# Side-chain changes in a minibinder designed against a Paraburkholderia response regulator receiver protein

The target is a response regulator receiver protein from Paraburkholderia.

Target sequence: MATVLLVDDDAEALDAWSAVCAAGGYEVKTALDGKSALAQFMAAPVDVVVADWRMPVMSGSELCHRLRTLPGLADVAFILVSGEPSPPAFVSFDGFLRKPVDGAILLATMRRLLDDHVTHRALQRGGQP

Starting binder sequence: SNYPNLKVKIEEKEDAVYLKIKGPVTKKQAKELHKKAWKLVDELFEIPDVKGDVEVYEEDGKWIFELMIRIPKSLQQ

Backbone model:
Amino acid sequence: MATVLLVDDDAEALDAWSAVCAAGGYEVKTALDGKSALAQFMAAPVDVVVADWRMPVMSGSELCHRLRTLPGLADVAFILVSGEPSPPAFVSFDGFLRKPVDGAILLATMRRLLDDHVTHRALQRGGQP
Amino acid sequence: SNYPNLKVKIEEKEDAVYLKIKGPVTKKQAKELHKKAWKLVDELFEIPDVKGDVEVYEEDGKWIFELMIRIPKSLQQ
């Protein structure tokens, strides 16, 4: 079972996304800002991070930057979410979703990114598909 | 510096000082500033309660650079 960390300063949005991801078979963790998300990730790494771009305390851009510098954990799947039409430049996210976020699209994006990571690890170890 | 369209704002709050820099830049300048600003913010990250944020994005056909650095007044002892 894969674990997702959902990061948004809007608690009602987190509740809605949590319900979608739980119904999709994910273990769900939440954080209300990037600083709390970073601390949670360092204590117990997850498989996917889904983070809002513009947040107080620590933006999704900064969260992504910080996660990408962590030894051994720099390749975590990261999806940036925004109400803006274009993503920020020079940020190392793996996916970008515009608000309002469609639950089916969120789950499909997470599944695709996780399948890419699993396939990569399987090829390195000679594992089964 | 060589970035005449960047606006610098210093805001003094009860517990901290904020340095905010924002404005339109060329794409080449945006790439340079992004790299330099993150180098600075990464060097400051180890200092307790110092915060930085760097953003580059496109708005209305222009590249926009943003930098914010928060320095707590407790570090001035």
């Amino acid at each position: 079972m894969a674990t997702v960390l959902l990061v948004d300063d809007d608690a009602e949005a987190l509740d809605a996304w949590s319900a979608v991801c739980a119904a999709g078979g994910y273990e769900v963790k939440t954080a209300l800002d990037g600083k709390s998300a970073l601390a949670q990730f360092m204590a117990a790494p997850v498989d996917v991070v889904v983070a809002d771009w513009r947040m107080p305390v620590m933006s999704g851009s900064e969260l992504c930057h910080r996660l990408r510098t962590l030894p051994g954990l720099a390749d975590v799947a990261f999806i940036l979410v925004s109400g803006e039409p274009s993503p920020p430049a020079f940020v190392s996210f793996d996916g970008f979703l515009r608000k309002p976020v469609d639950g089916a699209i969120l789950l499909a994006t997470m599944r695709r990114l996780l399948d890419d990571h699993v396939t990569h690890r399987a090829l390195q170890r000679g594992g089964q598909p | 510096s060589n970035y005449p369209n960047l606006k610098v704002k210093i805001e003094e709050k009860e517990d901290a000082v904020y340095l905010k820099i924002k404005g339109p830049v060329t794409k080449k300048q945006a790439k340079e500033l992004h790299k330099k600003a993150w180098k600075l913010v990464d060097e400051l990250f180890e200092i307790p309660d110092v915060k930085g944020d760097v953003e580059v994005y496109e708005e209305d056909g222009k590249w926009i650079f943003e930098l914010m650095i928060r320095i707590p007044k407790s570090l001035q002892q």

All structures and effects on binding described here are computed, and none has been tested by experiment.

## Trial 1: Glu66Phe

The predicted effect of Glu66Phe on binding, judged against the parent (here the starting design), is a reduction. Glu66, on the binder's fourth strand, forms a salt bridge with target Arg54, which phenylalanine cannot replace. The variant cannot be placed on the target with confidence, so its contacts are unknown and the change is discarded.

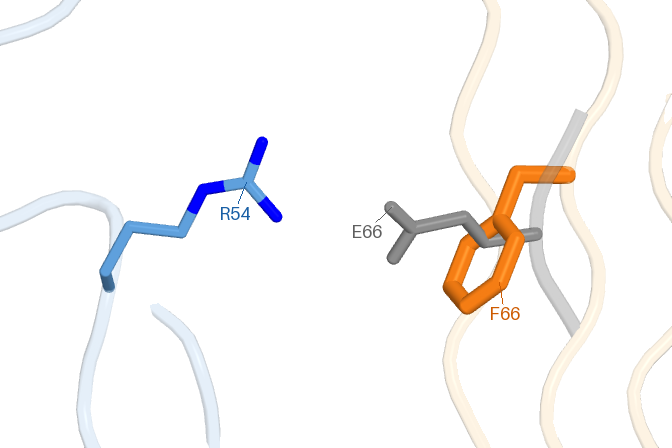
Glu66Phe is shown with target Arg54, with the old side chain in gray, the new one in orange and the target in blue. The close-ups each come from a single predicted structure, whose polar contacts are dashed; some don't hold up in repeat predictions, and the text doesn't count them.

## Trial 2: Phe45Glu

Phe45Glu is expected to weaken the binder's hold on the target. Phe45, in the binder's first helix, lies against target Arg66. Glutamate could in principle pair with that arginine, yet no reliable arrangement of the complex emerges. The ring's packing may matter more than a complementary charge, and Phe45 stays.

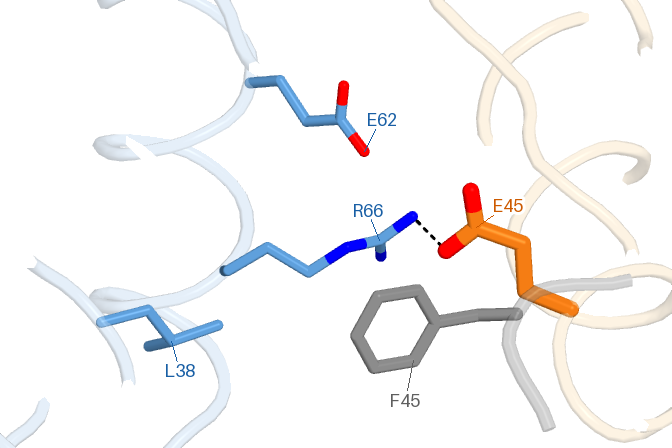
Phe45Glu is shown with target Leu38, Glu62 and Arg66.

## Trial 3: Trp38Tyr/Lys51Phe

In this binder, Trp38Tyr/Lys51Phe boosts predicted binding. In the binder's first helix, Trp38 rests against target Glu62 and His65; tyrosine keeps the His65 contact and adds a hydrogen bond to it, while binder Asp42 loses its own bond to that histidine. On the third strand, Lys51 sits close to the like-charged target Lys35, whereas phenylalanine packs against Lys35 and Val57. Either the new bond or relief of repulsion could contribute, and this trial cannot separate them. Both changes are carried forward.

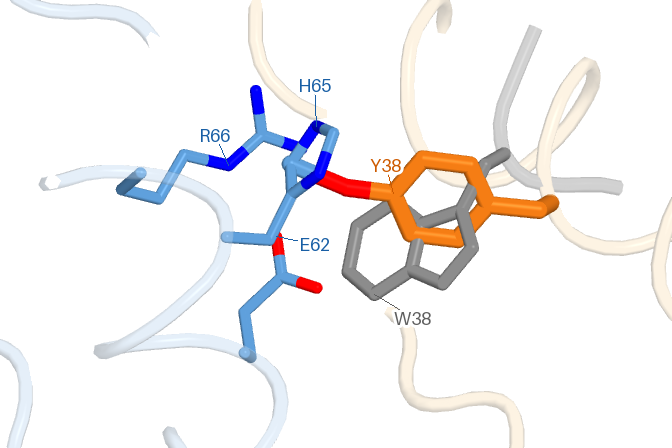
Trp38Tyr is shown with target Glu62, His65 and Arg66.

## Trial 4: Asp53Ile

For Asp53Ile, the modeled consequence is that binding holds. Asp53, on the binder's third strand, hydrogen-bonds to target Ser59 but lies near the negative charge of target Glu62. Isoleucine gives up both interactions and contacts target Pro56 and Val57, while binder Phe45 gains contact with target Lys35. The lost bond plausibly offsets the gains, and the parent is retained.

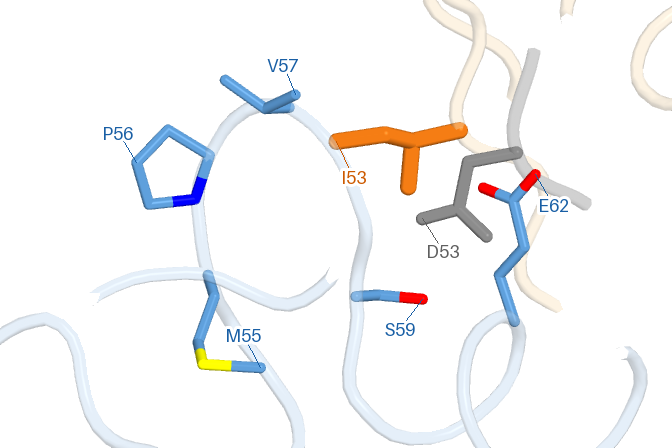
Asp53Ile is shown with target Met55, Pro56, Val57, Ser59 and Glu62.

## Trial 5: Glu66Leu

The Glu66Leu variant looks, in the prediction, like a worse binder than the parent. Leucine only grazes target Arg54. Binder Glu55 takes over the salt bridge to that arginine, and binder Asp42 regains its hydrogen bond to target His65, but these apparently do not compensate. Together with trial 1, this suggests that binder position 66 benefits from an acid, and the glutamate is kept.

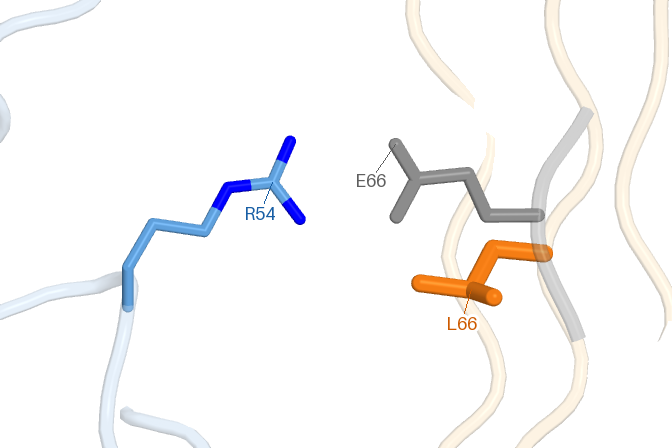
Glu66Leu is shown with target Arg54.

## Trial 6: Phe45Tyr

The computed effect of Phe45Tyr, relative to the parent, is neutral. Binder Phe45 lies against target Met58 and Arg66 in this parent, and tyrosine preserves both contacts while also reaching target Lys35. The shared ring probably accounts for the similar result. The change is not adopted.

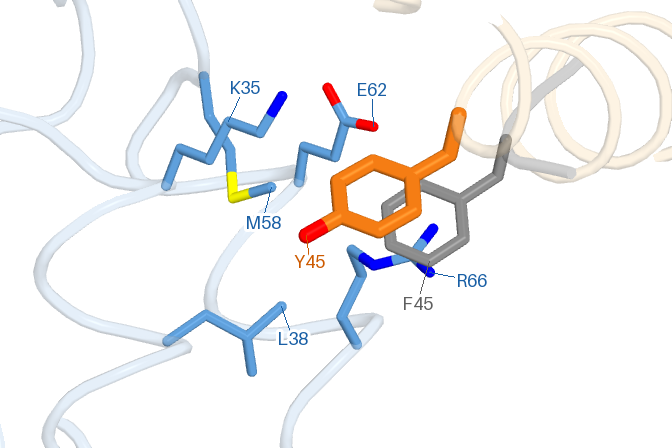
Phe45Tyr is shown with target Lys35, Leu38, Met58, Glu62 and Arg66.

## Trial 7: Val56Ile

Val56Ile leaves the binder's predicted grip on the target about the same. Val56, on the binder's third strand, forms a backbone-to-backbone hydrogen bond with target Ala89 and packs against Ala89 and Phe90. Isoleucine keeps the bond and the Phe90 contact but loses the packing on Ala89. Binder Asp42 and Asp53 gain hydrogen bonds to target His65 and the Ser59 backbone, respectively, without net benefit. Either branched side chain seems to fit, and valine stays.

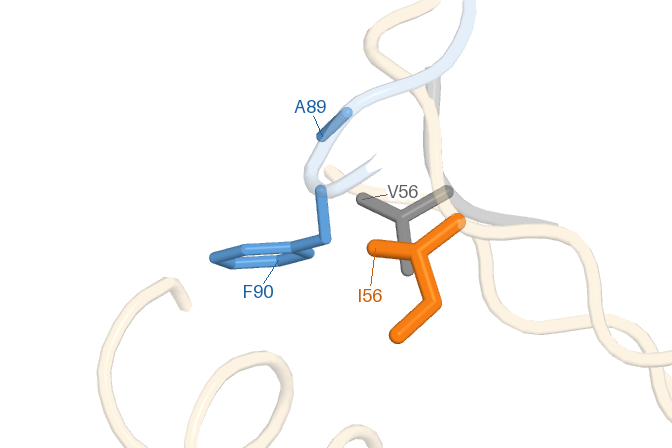
Val56Ile is shown with target Ala89 and Phe90.

## Trial 8: Phe51Asn

In this binder, Phe51Asn is predicted to boost binding. Asparagine keeps the contact with target Val57 and gives up the one with Lys35. Elsewhere, binder Asp42 hydrogen-bonds to target His65, while binder Asp53 bonds to the target Ser59 backbone and no longer lies close to Glu62. A smaller side chain may let its neighbors settle more favorably, although the same two bonds brought no gain in trial 7, so the contacts explain the result only partly. The variant becomes the parent.

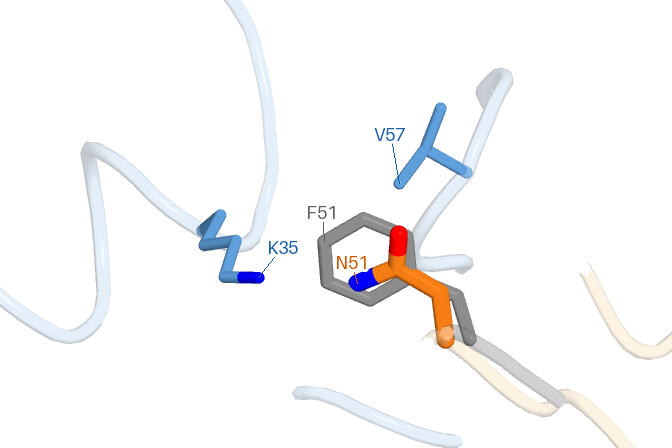
Phe51Asn is shown with target Lys35 and Val57.

## Trial 9: Phe45Met

With Phe45Met, modeled binding worsens. Binder Phe45 now nestles against target Leu38 and Arg66, whereas methionine merely brushes Met58, Glu62 and Arg66. Three hydrogen bonds of this parent also disappear, from binder Tyr38, Asp42 and Asp53 to target Glu62, His65 and the Ser59 backbone, respectively. A flexible hydrophobic chain seems a poor substitute for the flat ring, and the change is dropped.

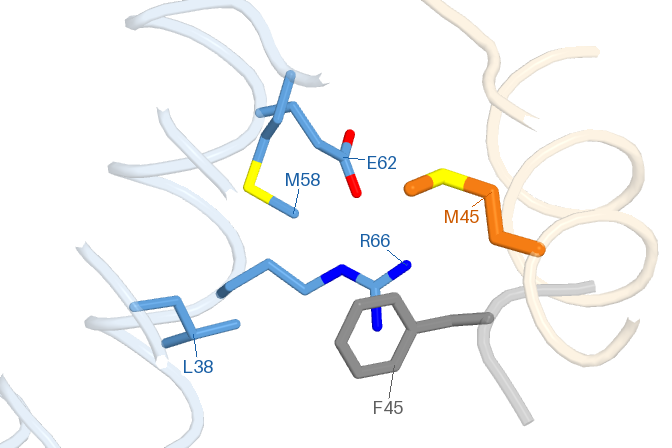
Phe45Met is shown with target Leu38, Met58, Glu62 and Arg66.

## Trial 10: Phe45Tyr

Made in the Asn51 parent, the Phe45Tyr variant is computed to be the weaker binder of the two. Tyrosine keeps the contact with target Arg66 but not Leu38. Binder Tyr38 and Asp53 lose their hydrogen bonds to target Glu62 and the Ser59 backbone, although binder Glu58 gains a backbone-mediated bond to target Ser86. The same change is neutral in trial 6, so tolerance of the hydroxyl appears to depend on the rest of the binder. Phe45 is retained.

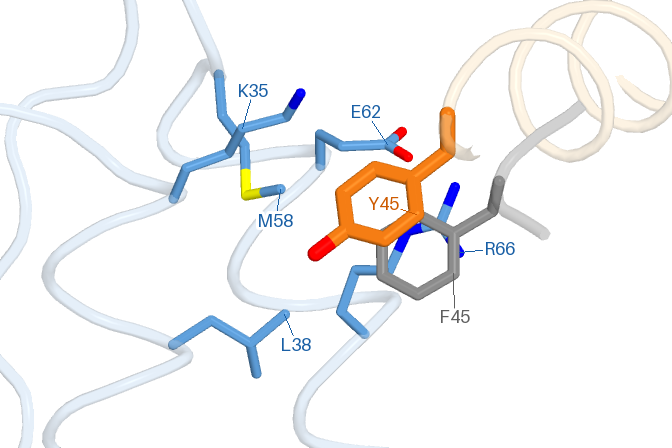
Phe45Tyr is shown with target Lys35, Leu38, Met58, Glu62 and Arg66.

## Trial 11: Phe45Ser

The expected effect of Phe45Ser on binding is a reduction from the parent. Serine makes no lasting contact with the target. Binder Tyr38 switches its hydrogen bond from target Glu62 to His65, and binder Asp42 loses its bond to His65. New contacts from binder Asp49 to target Lys35 (a salt bridge) and binder Asp53 to target Ser59 apparently cannot replace the ring's packing on Leu38 and Arg66. The change is discarded.

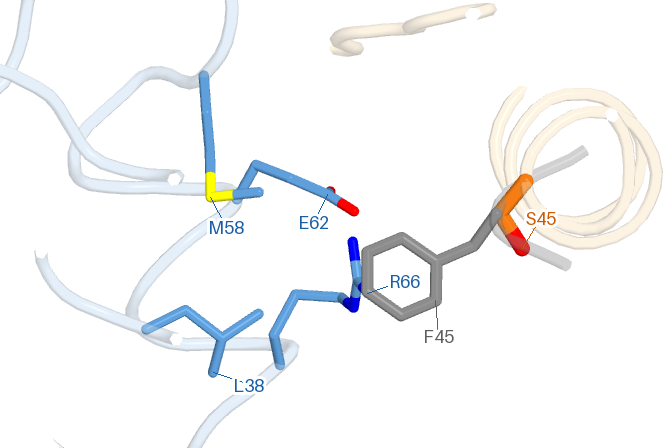
Phe45Ser is shown with target Leu38, Met58, Glu62 and Arg66.

## Trial 12: Phe45His

Phe45His renders the binder less adherent to the target in the model. Histidine touches and hydrogen-bonds to target Glu62 and Arg66, but leaves Leu38. Binder Asp49 and Asp53 gain the same contacts as in trial 11, while binder Tyr38 loses its bond to Glu62 and binder Asp42 its salt bridge with Arg66. The polar ring may compete with its neighbors for partners while sacrificing hydrophobic contact. The parent stands.

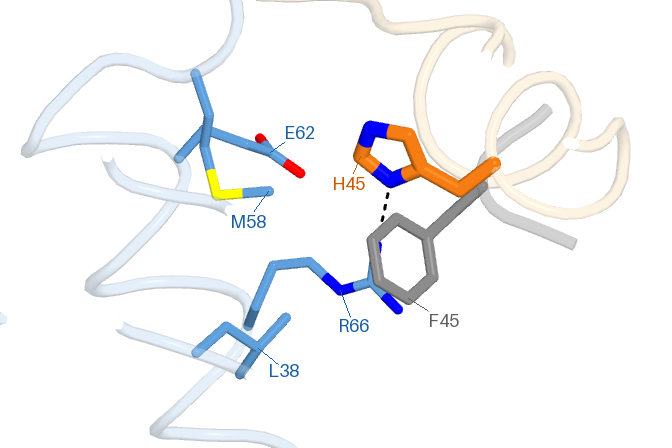
Phe45His is shown with target Leu38, Met58, Glu62 and Arg66.

## Trial 13: Tyr38Arg

In this binder, Tyr38Arg raises predicted affinity. Binder Tyr38 hydrogen-bonds to target Glu62 and rests on His65. Arginine forms a salt bridge with Glu62, and both packs against and hydrogen-bonds to His65. There are costs: it lies near the positive target Arg66, binder Asp42 and Asp53 now lie near the negative Glu62, and Asp53 loses its bond to the target Ser59 backbone. Engaging both partners with one long, charged side chain probably outweighs these, and the change is carried forward.

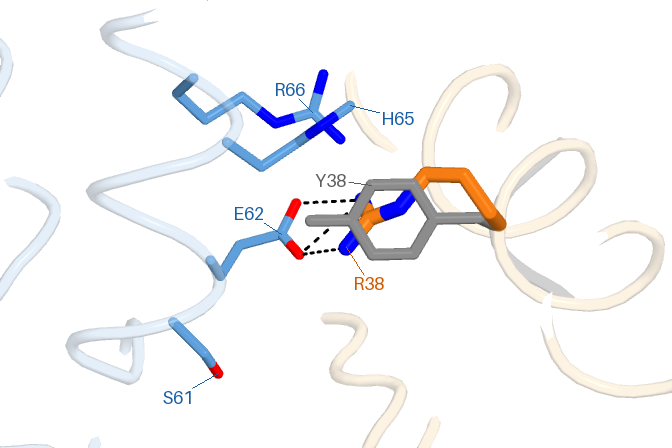
Tyr38Arg is shown with target Ser61, Glu62, His65 and Arg66.

## Trial 14: Glu55Thr

For Glu55Thr, the calculation indicates that binding holds. Glu55, on the binder's third strand, hydrogen-bonds to target Trp53, Ser59 and Ser61 and lies against Trp53. Threonine retains only the packing. Binder Asp53 recovers its bond to the Ser59 backbone, and binder Val56 loses packing on target Ala89. The glutamate's bonds may offer little net gain once the cost of removing water from its charge is paid. Glu55 nevertheless remains, as the variant brings no improvement.

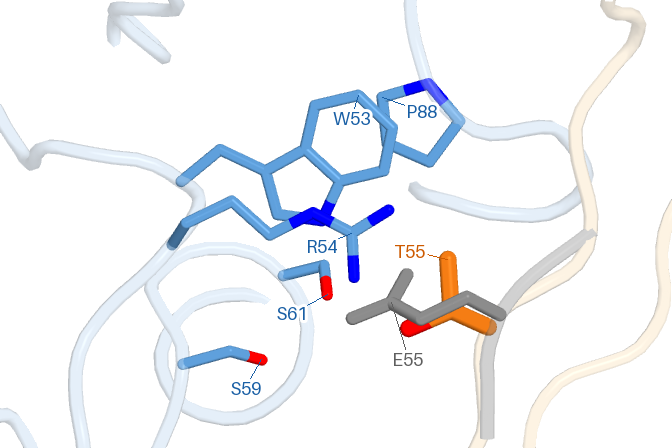
Glu55Thr is shown with target Trp53, Arg54, Ser59, Ser61 and Pro88.

## Trial 15: Asp53Asn

The Asp53Asn variant is predicted to bind better than the parent. Asparagine preserves the hydrogen bond to target Ser59 and removes the charge near Glu62. Its amide, which can donate as well as accept, also bonds to the backbone of target Val57 and Ser59, and the side chain packs against Met58 and Ser59. Binder Asp49 gains a salt bridge with target Lys35, binder Asn51 touches that lysine, and binder Tyr57 hydrogen-bonds to target Arg54. Since isoleucine removes the charge without benefit in an earlier parent, the added polar contacts probably matter. This variant becomes the parent.

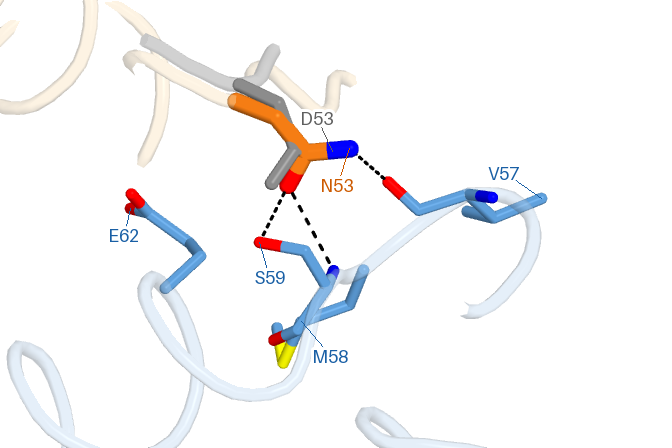
Asp53Asn is shown with target Val57, Met58, Ser59 and Glu62.

## Trial 16: Asn51Ser

The modeled effect of Asn51Ser, judged against the parent, is neutral. Serine keeps the contact with target Val57 but not Lys35, and binder Tyr57 loses its hydrogen bond to target Arg54. Neither lost contact appears essential, and Asn51 is retained.

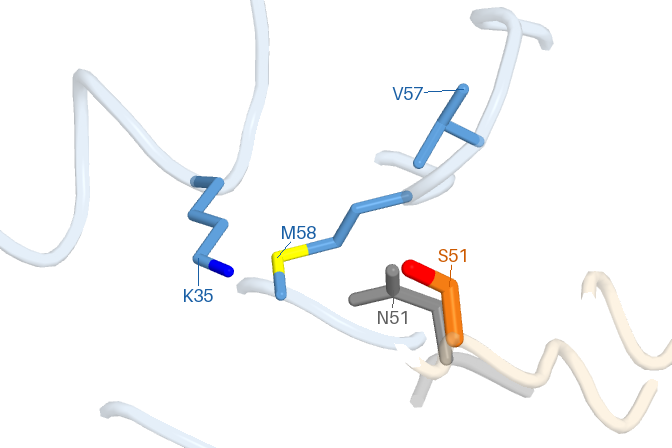
Asn51Ser is shown with target Lys35, Val57 and Met58.

## The final design and the target's preferences

The best design is the variant from trial 15, which differs from the start by Trp38Arg/Lys51Asn/Asp53Asn. It is predicted to bind far better than the starting design, and its interface is modeled with confidence.

Final binder sequence: SNYPNLKVKIEEKEDAVYLKIKGPVTKKQAKELHKKARKLVDELFEIPDVNGNVEVYEEDGKWIFELMIRIPKSLQQ

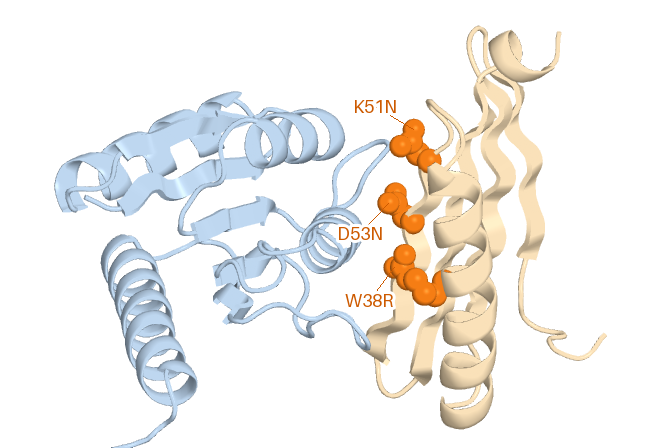
The final complex is shown with the target in pale blue, the binder in pale orange and the side chains that differ from the start as orange spheres.

On the binder's first helix, the predictions favor arginine at position 38 to engage target Glu62 and His65, and phenylalanine at 45 to cover target Leu38 and Arg66. Between them, binder Asp42 bonds to His65 and Arg66, although it is never varied.

On the binder's strands, they favor a small, uncharged polar residue at 51 beside target Val57, asparagine at 53 for the target's Val57 to Ser59 loop, and glutamate at 66 opposite target Arg54. Position 55 accepts glutamate or threonine against target Trp53. Position 56 accepts valine or isoleucine, with its backbone bonded to target Ala89 and its side chain on Phe90.

The predictions argue against hydrophobic replacements for binder Glu66, against an acid at binder position 53 near target Glu62, and against a bulky ring at 51. Lysine at 51 may also be unfavorable beside target Lys35, though its removal is never tested alone. Replacing binder Phe45 is best avoided: glutamate, methionine, serine and histidine all lower predicted binding, and tyrosine is at best neutral.